The target is an HTH tetR-type domain-containing protein from Actinomycetota.

Target sequence: MAVQSGVYRGATAAERATERRSRLLEAGLTVWADPAIRTTMTAVCAEAGLSERYFYESFSGLDALLEAVLNRIAAEIEEISRAAADAAGNDPEVRMRASISAFVRLLVEDPRKGRVAIVESVAVPELRRRRTELLRHLAHESAIDVRSWIGGSGRSRIADETSGLLFIGGMAELVTAWLDGAIEATPEEIVEAACRALRGLYR

Starting binder sequence: VSSSSSRRMSDFFRLVRRFVREFRRERRRRRRDDDDRRDDDDEEEEEEDELFRRFLRETGGLYIMYMLARSVFEPDGFSYSQ

In silico complex, binder last:
């Protein structure tokens, strides 16, 4: 057995590890987005051009990698949506359209991200109830956030929660249908539909 | 920079992992009580792993739509009340 040294190369070693992690995340996205490929650690490593030993340098297992892929997509969406809104100025309607437009453009530019993060697959029946529980949880959190930012005024807590349910669930279904080709719509038509829904549900 | 978004995302994934862990425990208890399926353990475990990935992806999309909605309503860059 050759003695692998504790030779530390400082920032260069850390930079290589960061690069390998990024390659694994890109490979994970590519493999997971392809319905013809079963998502396995072996497939991800092959796509990345890295050994399984290097996989464990960055991730404890396949599930950790896939969570990190989703985490990165979500963070990117939040960043570009917020940046687009901020660049659009102070008019809430203009900000809303800019934010949603940035999101839709991201999906057009890299369909892998929509396929992985948004397109619904057939759920196993025993987990369908848990999906509904998570959706209701997110709708509840949305209602709390909205009430804290624009006030509870004339709408009840139930109305805010059902609005969250409709937008979150409806948008997931709409974007799934759009990206799967089940409906034909331009990106602009999707943006308009989402904006119309938000105006109707929360104003 | 909003650290509360990062915390919410971590909390969401923690909830997803909990649900999947509870499901896996229930499947394993049922399997131990049912003799007919012991020979299929490797195939069943692989199927459960694929189910976790599909469930994570499906619920991740719900989280992303929630995040999009938040980005529309959250006031710009403000962390303190006036």

All structures and outcomes here are computed by structure prediction, and nothing has been measured in a lab.

Does changing the binder's Arg57 to Phe leave binding intact?

Result: No, it is predicted to impair binding severely. Arg57, in the binder's second helix, hydrogen-bonds to the backbone of target Trp32 and rests against Trp32 and Val116. With Phe, the binder cannot be placed reliably. A phenyl ring has no hydrogen-bond donor, which may explain the loss.

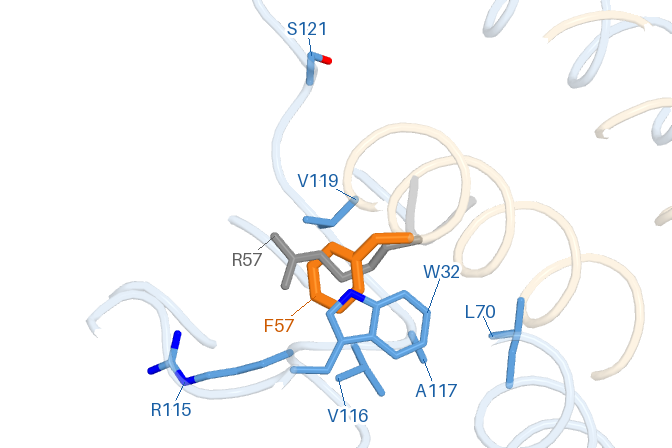
Arg57 to Phe near target Trp32, Arg115 and Val116, with the old side chain in gray, the new one in orange and target residues in blue. Throughout, dashed lines are the polar contacts of just the one model drawn; some don't hold up in repeat predictions, and the text doesn't count them.

Assuming the Glu58 to Arg variant were built, would it beat the best design so far at binding the target?

Result: Probably not; it is expected to fall far short. The binder's Glu58 lies against target Arg131 and forms a salt bridge with it. The variant has no dependable docked structure, but the edit presumably replaces that attraction with repulsion between positive charges.

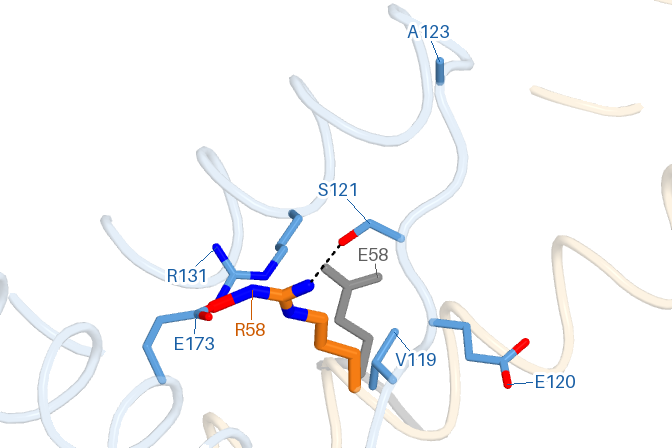
Glu58 to Arg, with target Glu120, Ala123 and Arg131.

Is the Met65 to Trp variant a poorer binder than the best design so far?

Result: Yes, a much poorer one in the prediction. The binder's Met65 reaches into a hydrophobic pocket lined by target Phe103, Ile118, Ile168, Met171 and Ala172. With Trp, the modelled complex becomes uncertain. A slim, flexible methionine can follow the pocket's shape, whereas a rigid double ring is probably too bulky.

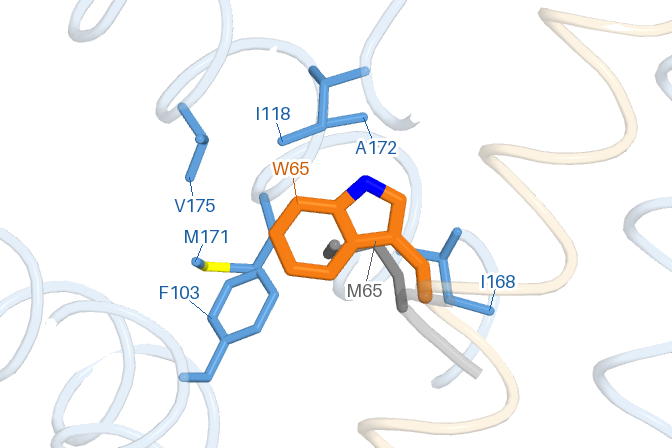
Met65 to Trp among target Phe103, Ile118, Ile168, Met171 and Ala172.

Does the binder do worse after Leu56 to Ile than the best design so far?

Result: Yes, it is predicted to bind far worse. Leu56, on the second helix, nestles against target Trp32, Leu66, Glu67 and Leu70, and the Ile variant settles into no convincing position. The two side chains are equally large and hydrophobic, so shape is the likely cause: Ile branches closer to the backbone and suits a helix less well.

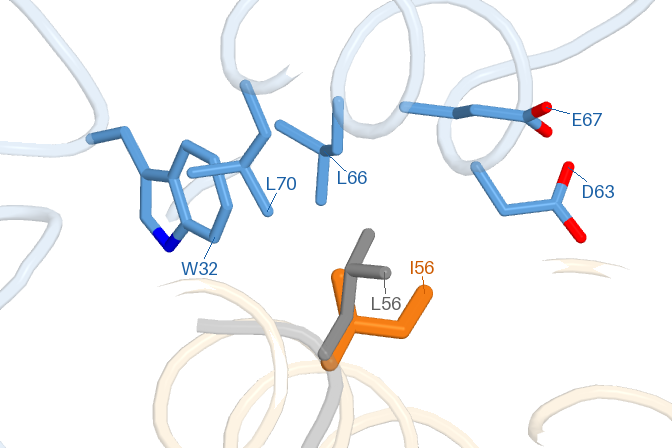
Leu56 to Ile beside target Trp32, Leu66, Glu67 and Leu70.

Which binds more strongly, a variant with Leu51 to Phe and Glu58 to Pro, or the best design so far?

Result: The best design so far, by a wide predicted margin. The binder's Leu51 touches target Val124 and Leu127, and its Glu58 pairs with target Arg131. The variant's placement is too uncertain to show new contacts. Proline removes the charge and may kink the second helix, while Phe may crowd its neighbors, but the two effects cannot be separated.

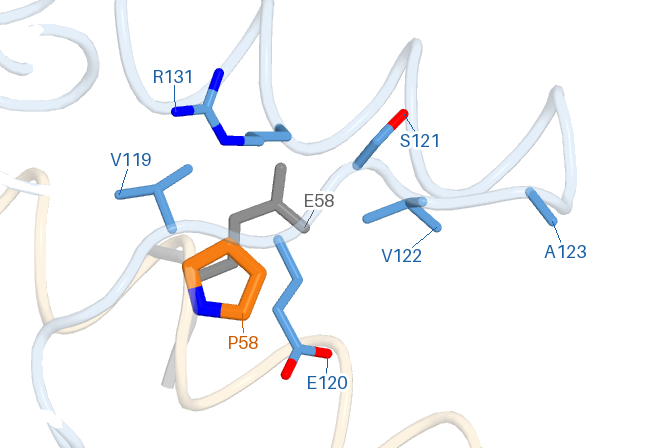
Glu58 to Pro, with target Val119 through Ala123 and Arg131.

Does Val72 to Ser leave binding intact?

Result: Yes, and it improves predicted binding, so the edit is carried forward. Near the end of the second helix, Val72 touches target Met96 and Leu198, while Ser keeps only Met96. That local change does not explain the gain. Elsewhere, binder Arg54 and Arg57 form salt bridges with target Glu120, and binder Ser71 loses its hydrogen bond to target Ser99, so the smaller residue may let the helix settle differently.

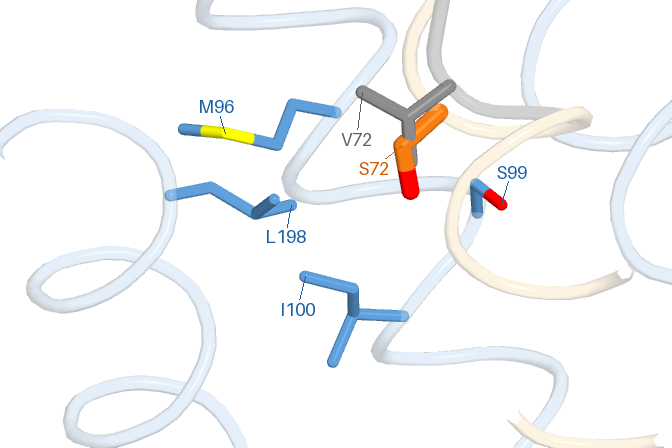
Val72 to Ser near target Met96, Ser99, Ile100 and Leu198.

If the Gly61 to Asp variant were built, would it outdo the best design so far?

Result: Probably not; its predicted binding is far weaker. Gly61, midway along the second helix, only grazes target Ala117 in this design. With Asp, no trustworthy arrangement of the complex emerges. Glycine may matter for how little room it takes where the two backbones approach.

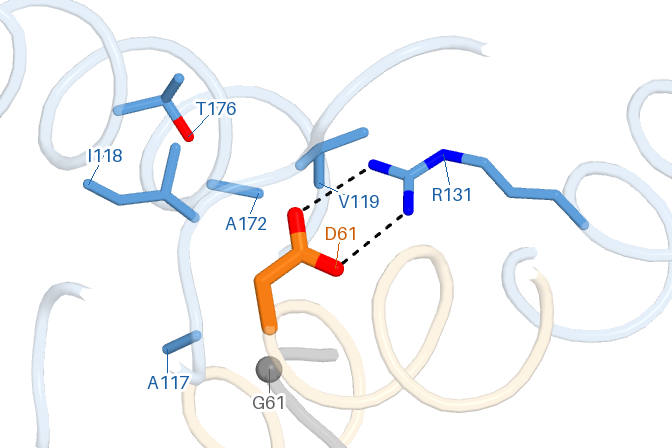
Gly61 to Asp, with target Ala117, Ile118, Arg131 and Ala172.

Is the Phe52 to Tyr variant a poorer binder than the best design so far?

Result: No, it is predicted to be a better one, and Tyr52 is kept. Phe52, on the second helix, has no consistent contact with the target at this stage. Tyr lies against target Asp63 and hydrogen-bonds to Glu67. The added hydroxyl probably gives the ring a way to engage this acidic patch.

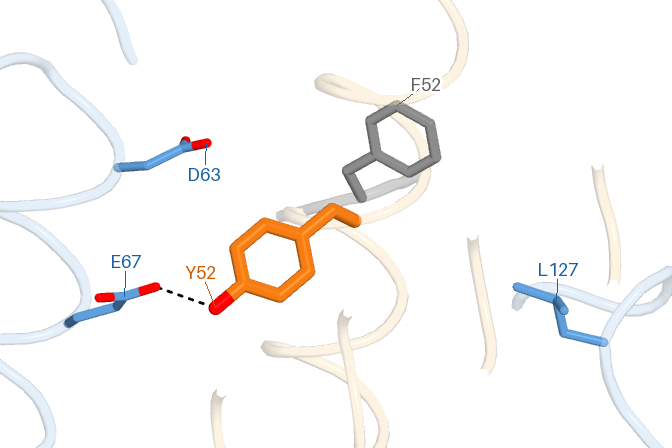
Phe52 to Tyr beside target Asp63, Glu67 and Leu127.

With Tyr52 now in place, does the binder do worse after Gly61 to Asp than the best design so far?

Result: Yes, its modelled binding is far worse. Here Gly61 makes a backbone-to-backbone hydrogen bond with target Ala117. Asp keeps that bond, touches target Ile118 and Ala172, and forms a salt bridge with Arg131, while binder Met67 loses target Ala74 and Ile77. The added contacts are not enough, perhaps because forcing a carboxylate into a tight, largely hydrophobic space costs more than the salt bridge returns.

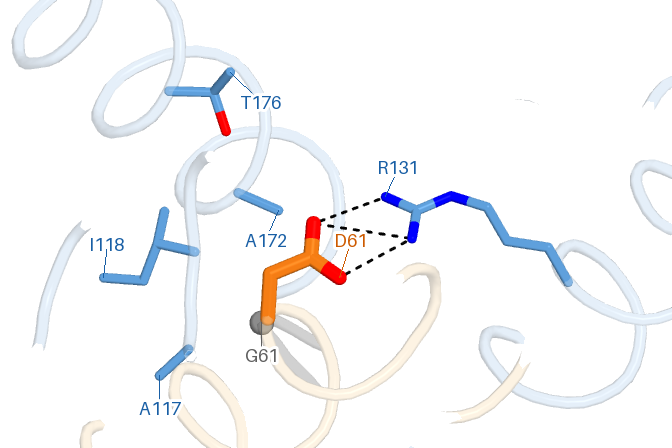
Gly61 to Asp among target Ala117, Ile118, Arg131, Ala172 and Thr176.

How does a variant with Val16 to Ile and Glu22 to Arg rank against the best design so far?

Result: The best design so far is predicted to bind much more strongly. Both edits are in the first helix. Ile16 makes fuller contact with target Leu134, which Val only brushes. Glu22 has a salt bridge with target Arg130, and Arg22 instead sets a positive charge beside it. Repulsion is the likelier culprit, though neither edit is tested alone.

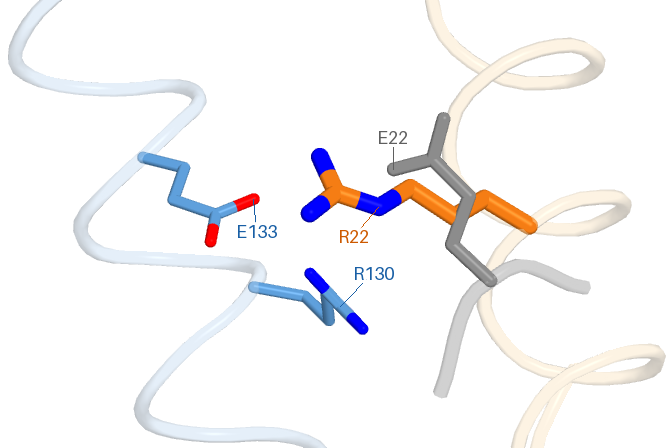
Glu22 to Arg near target Arg130 and Glu133.

Does Ser71 to Tyr leave binding intact?

Result: No, it is predicted to impair binding. Late in the second helix, Ser71 sits in light contact with target Glu78, Ser81, Arg82 and Ser99. Tyr leans on Glu78 and hydrogen-bonds to it. The contacts do not account for the decline, although a large ring may fit this polar niche less comfortably than serine.

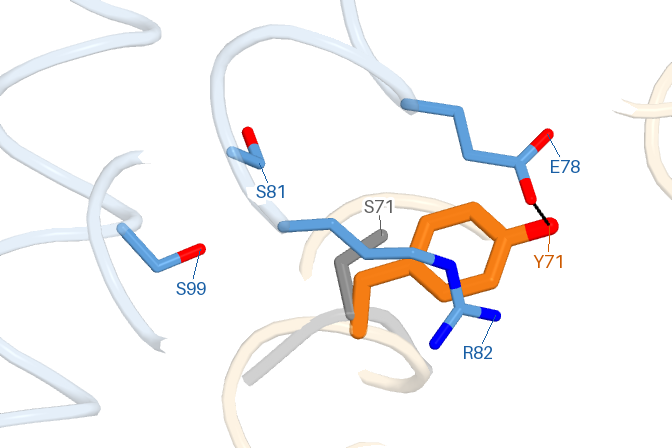
Ser71 to Tyr among target Glu78, Ser81, Arg82 and Ser99.

Assuming the Glu26 to Lys variant were built, would it beat the best design so far?

Result: Probably not; it is expected to fall short. Glu26, in the first helix, forms a salt bridge with target Arg130, and Lys pairs with target Glu126 instead. Along the same helix, binder Arg8 loses its salt bridge to target Glu78 and binder Met9 loses target Leu70. Changing partners may shift the helix, so one salt bridge need not be worth another.

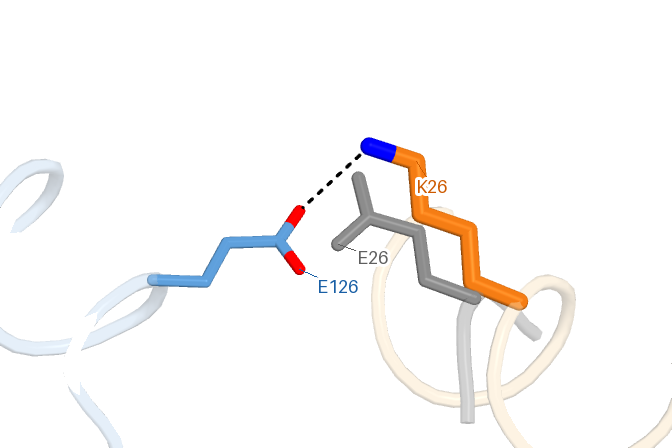
Glu26 to Lys near target Glu126, with the old binder laid onto the new pose.

Is a variant with Phe13 to His and Asp76 to Tyr a poorer binder than the best design so far?

Result: Yes, the prediction makes it poorer. Phe13, in the first helix, touches target Glu67 and Leu70, while the more polar His keeps only Glu67. Asp76, in the loop after the second helix, lies near the like-charged target Asp86; Tyr removes that pairing but finds no lasting partner. The lost hydrophobic contact may outweigh the relief, though the edits are only seen together.

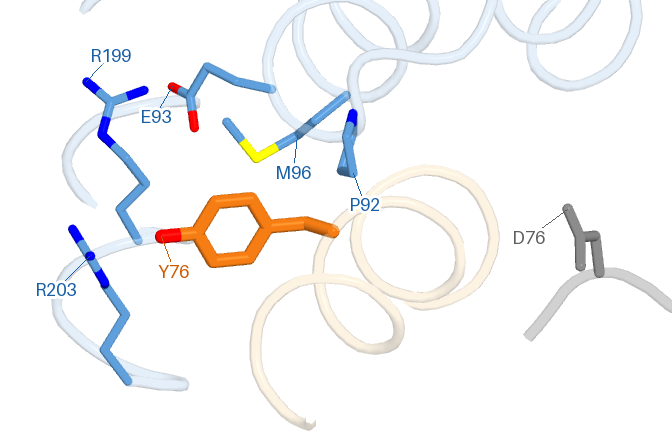
Asp76 to Tyr near target Pro92, Glu93, Met96, Arg199 and Arg203, with the old binder laid onto the new pose.

Does the binder do worse after Phe23 to Tyr than the best design so far?

Result: No, it is predicted to bind about the same, and Phe23 stays. Either ring rests on target Glu126 and Leu127 from the first helix. Unlike the hydroxyl at binder position 52, this one gains no hydrogen bond to the target, which may be why it adds nothing.

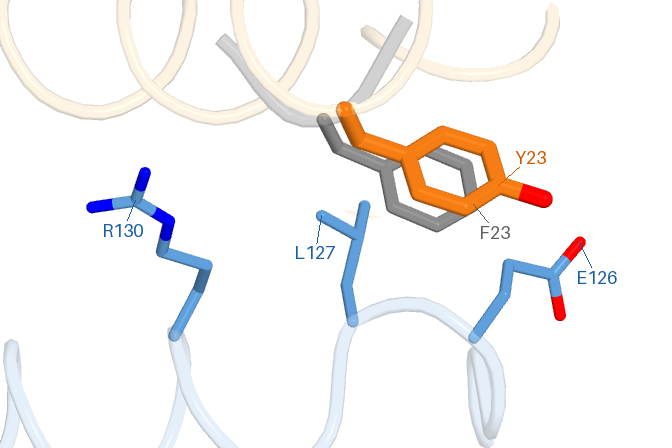
Phe23 to Tyr beside target Glu126, Leu127 and Arg130.

Which binds more strongly, the Gly60 to Phe variant or the best design so far?

Result: Neither; they look equivalent in the prediction, so Gly60 remains. This second-helix glycine just skims target Ala117, whereas Phe reaches Leu70, Ala74 and Ala117. Meanwhile binder Met9 loses target Leu70, binder Met67 loses target Ile77, and binder Glu26 loses its salt bridge. There seems to be room for a ring here, but the gains and losses may cancel.

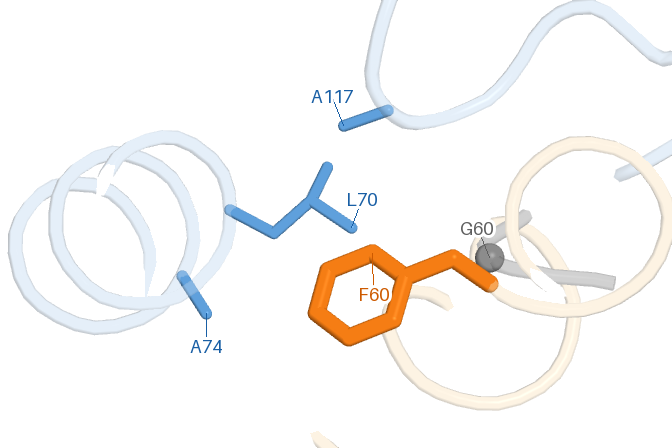
Gly60 to Phe, with target Leu70, Ala74 and Ala117.

Does Ser72 to Ala leave binding intact?

Result: No, predicted binding weakens. Both side chains touch target Met96, so the local contacts offer no explanation. Farther away, binder Glu26 loses its salt bridge to target Arg130 and binder Met67 loses target Ile77. Since Ser does better than both the larger Val and the smaller Ala, its polarity may matter, although it shows no hydrogen bond to the target.

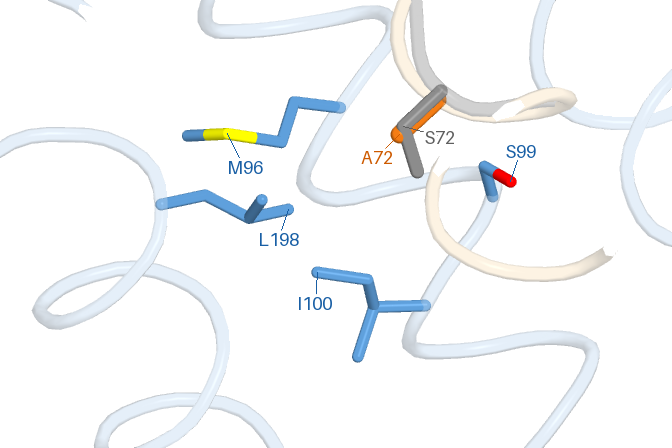
Ser72 to Ala near target Met96, Ser99, Ile100 and Leu198.

If a variant with Phe19 to Leu and Ala69 to Leu were built, would it beat the best design so far?

Result: Most likely, yes; predicted binding improves, and both edits are carried forward. In the first helix, Phe19 touches target Arg130, Glu133 and Leu134, while Leu keeps only Arg130. In the second, Ala69 touches only target Phe167, while Leu also reaches Ser142, Ile168 and Tyr202. Binder Ser71 regains its hydrogen bond to target Ser99 as well. Filling the mostly hydrophobic space at position 69 is a plausible source of the gain, but no variant isolates it.

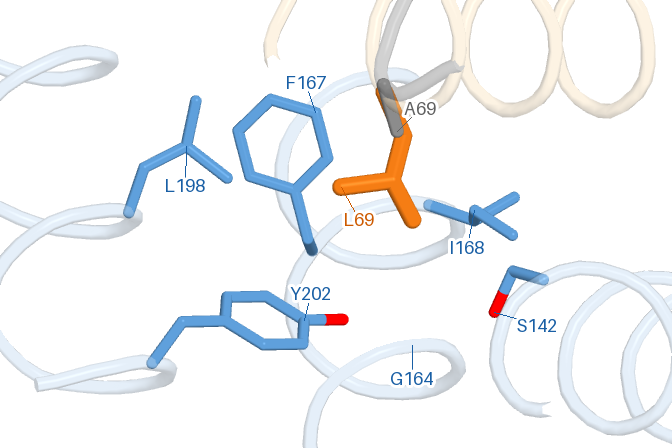
Ala69 to Leu among target Ser142, Phe167, Ile168 and Tyr202.

Is a variant with Glu22 to Gln and Gly60 to Leu a poorer binder than the best design so far?

Result: No, it is predicted to be equivalent, and neither edit is kept. Neutral Gln22 gives up the salt bridge to target Arg130 but also escapes the like charge of target Glu133. Leu60 fits against target Leu70 and Ala117, while binder Met9 and Phe13 lose Leu70. As with Phe60, the new side chain may simply take over surface that the binder already covers.

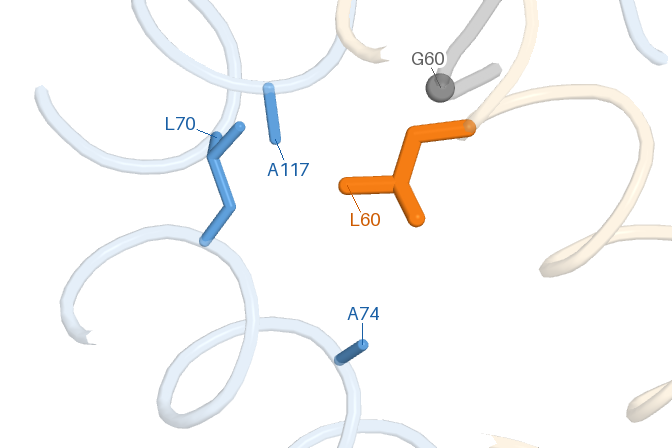
Gly60 to Leu, with target Leu70, Ala74 and Ala117.

The best design overall carries Phe19 to Leu, Phe52 to Tyr, Ala69 to Leu and Val72 to Ser. It is predicted to bind far better than the starting design, with a confidently modelled interface.

Final binder sequence: VSSSSSRRMSDFFRLVRRLVREFRRERRRRRRDDDDRRDDDDEEEEEEDELYRRFLRETGGLYIMYMLLRSSFEPDGFSYSQ

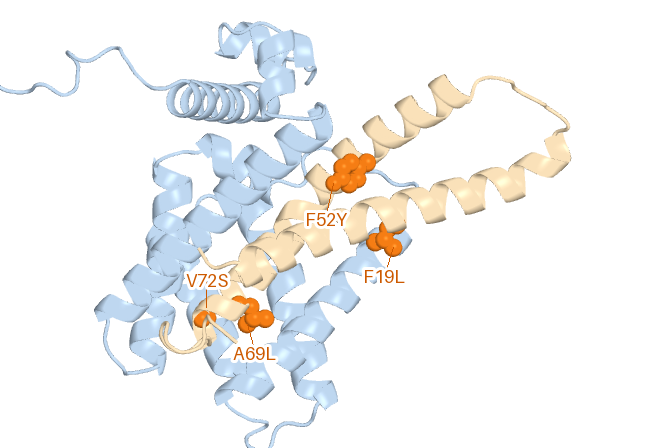
The whole final complex, with the target in pale blue, the binder in pale orange and the side chains that differ from the start as orange spheres.

What does this target want from a binder?

The predictions favor a closely fitted second helix with a hydrophobic center. They favor Leu at binder position 56 against target Leu70, flexible Met at 65 in the pocket by target Phe103 and Met171, and Leu at 69 toward target Phe167 and Tyr202, the last tested only together with Leu19. Binder Leu62, Ile64, Tyr66, Leu68 and Phe73 extend this surface in the model but are never varied.

Around that center, the predictions favor binder Arg57 for hydrogen bonds to the target backbone, Glu58 near target Arg131, and Gly61 where the backbones meet. They also favor Tyr52, whose hydroxyl reaches target Glu67, and small, polar serines at binder positions 71 and 72. On the first helix, they lean toward a hydrophobic Phe13 and acidic residues at 22 and 26 facing target Arg130, though Gln22 is tolerated alongside Leu60.

The changes to avoid, going by the predictions, are Ile at binder position 56, Phe at 57, Asp at 61, large rings at 65 and 71, and positive charge at 26 or 58. Arg22 and Pro58 are also suspect, though each appears only with another edit. Extra bulk at 60 and a hydroxyl at 23 bring no predicted gain, and a new contact alone is no assurance of a better design.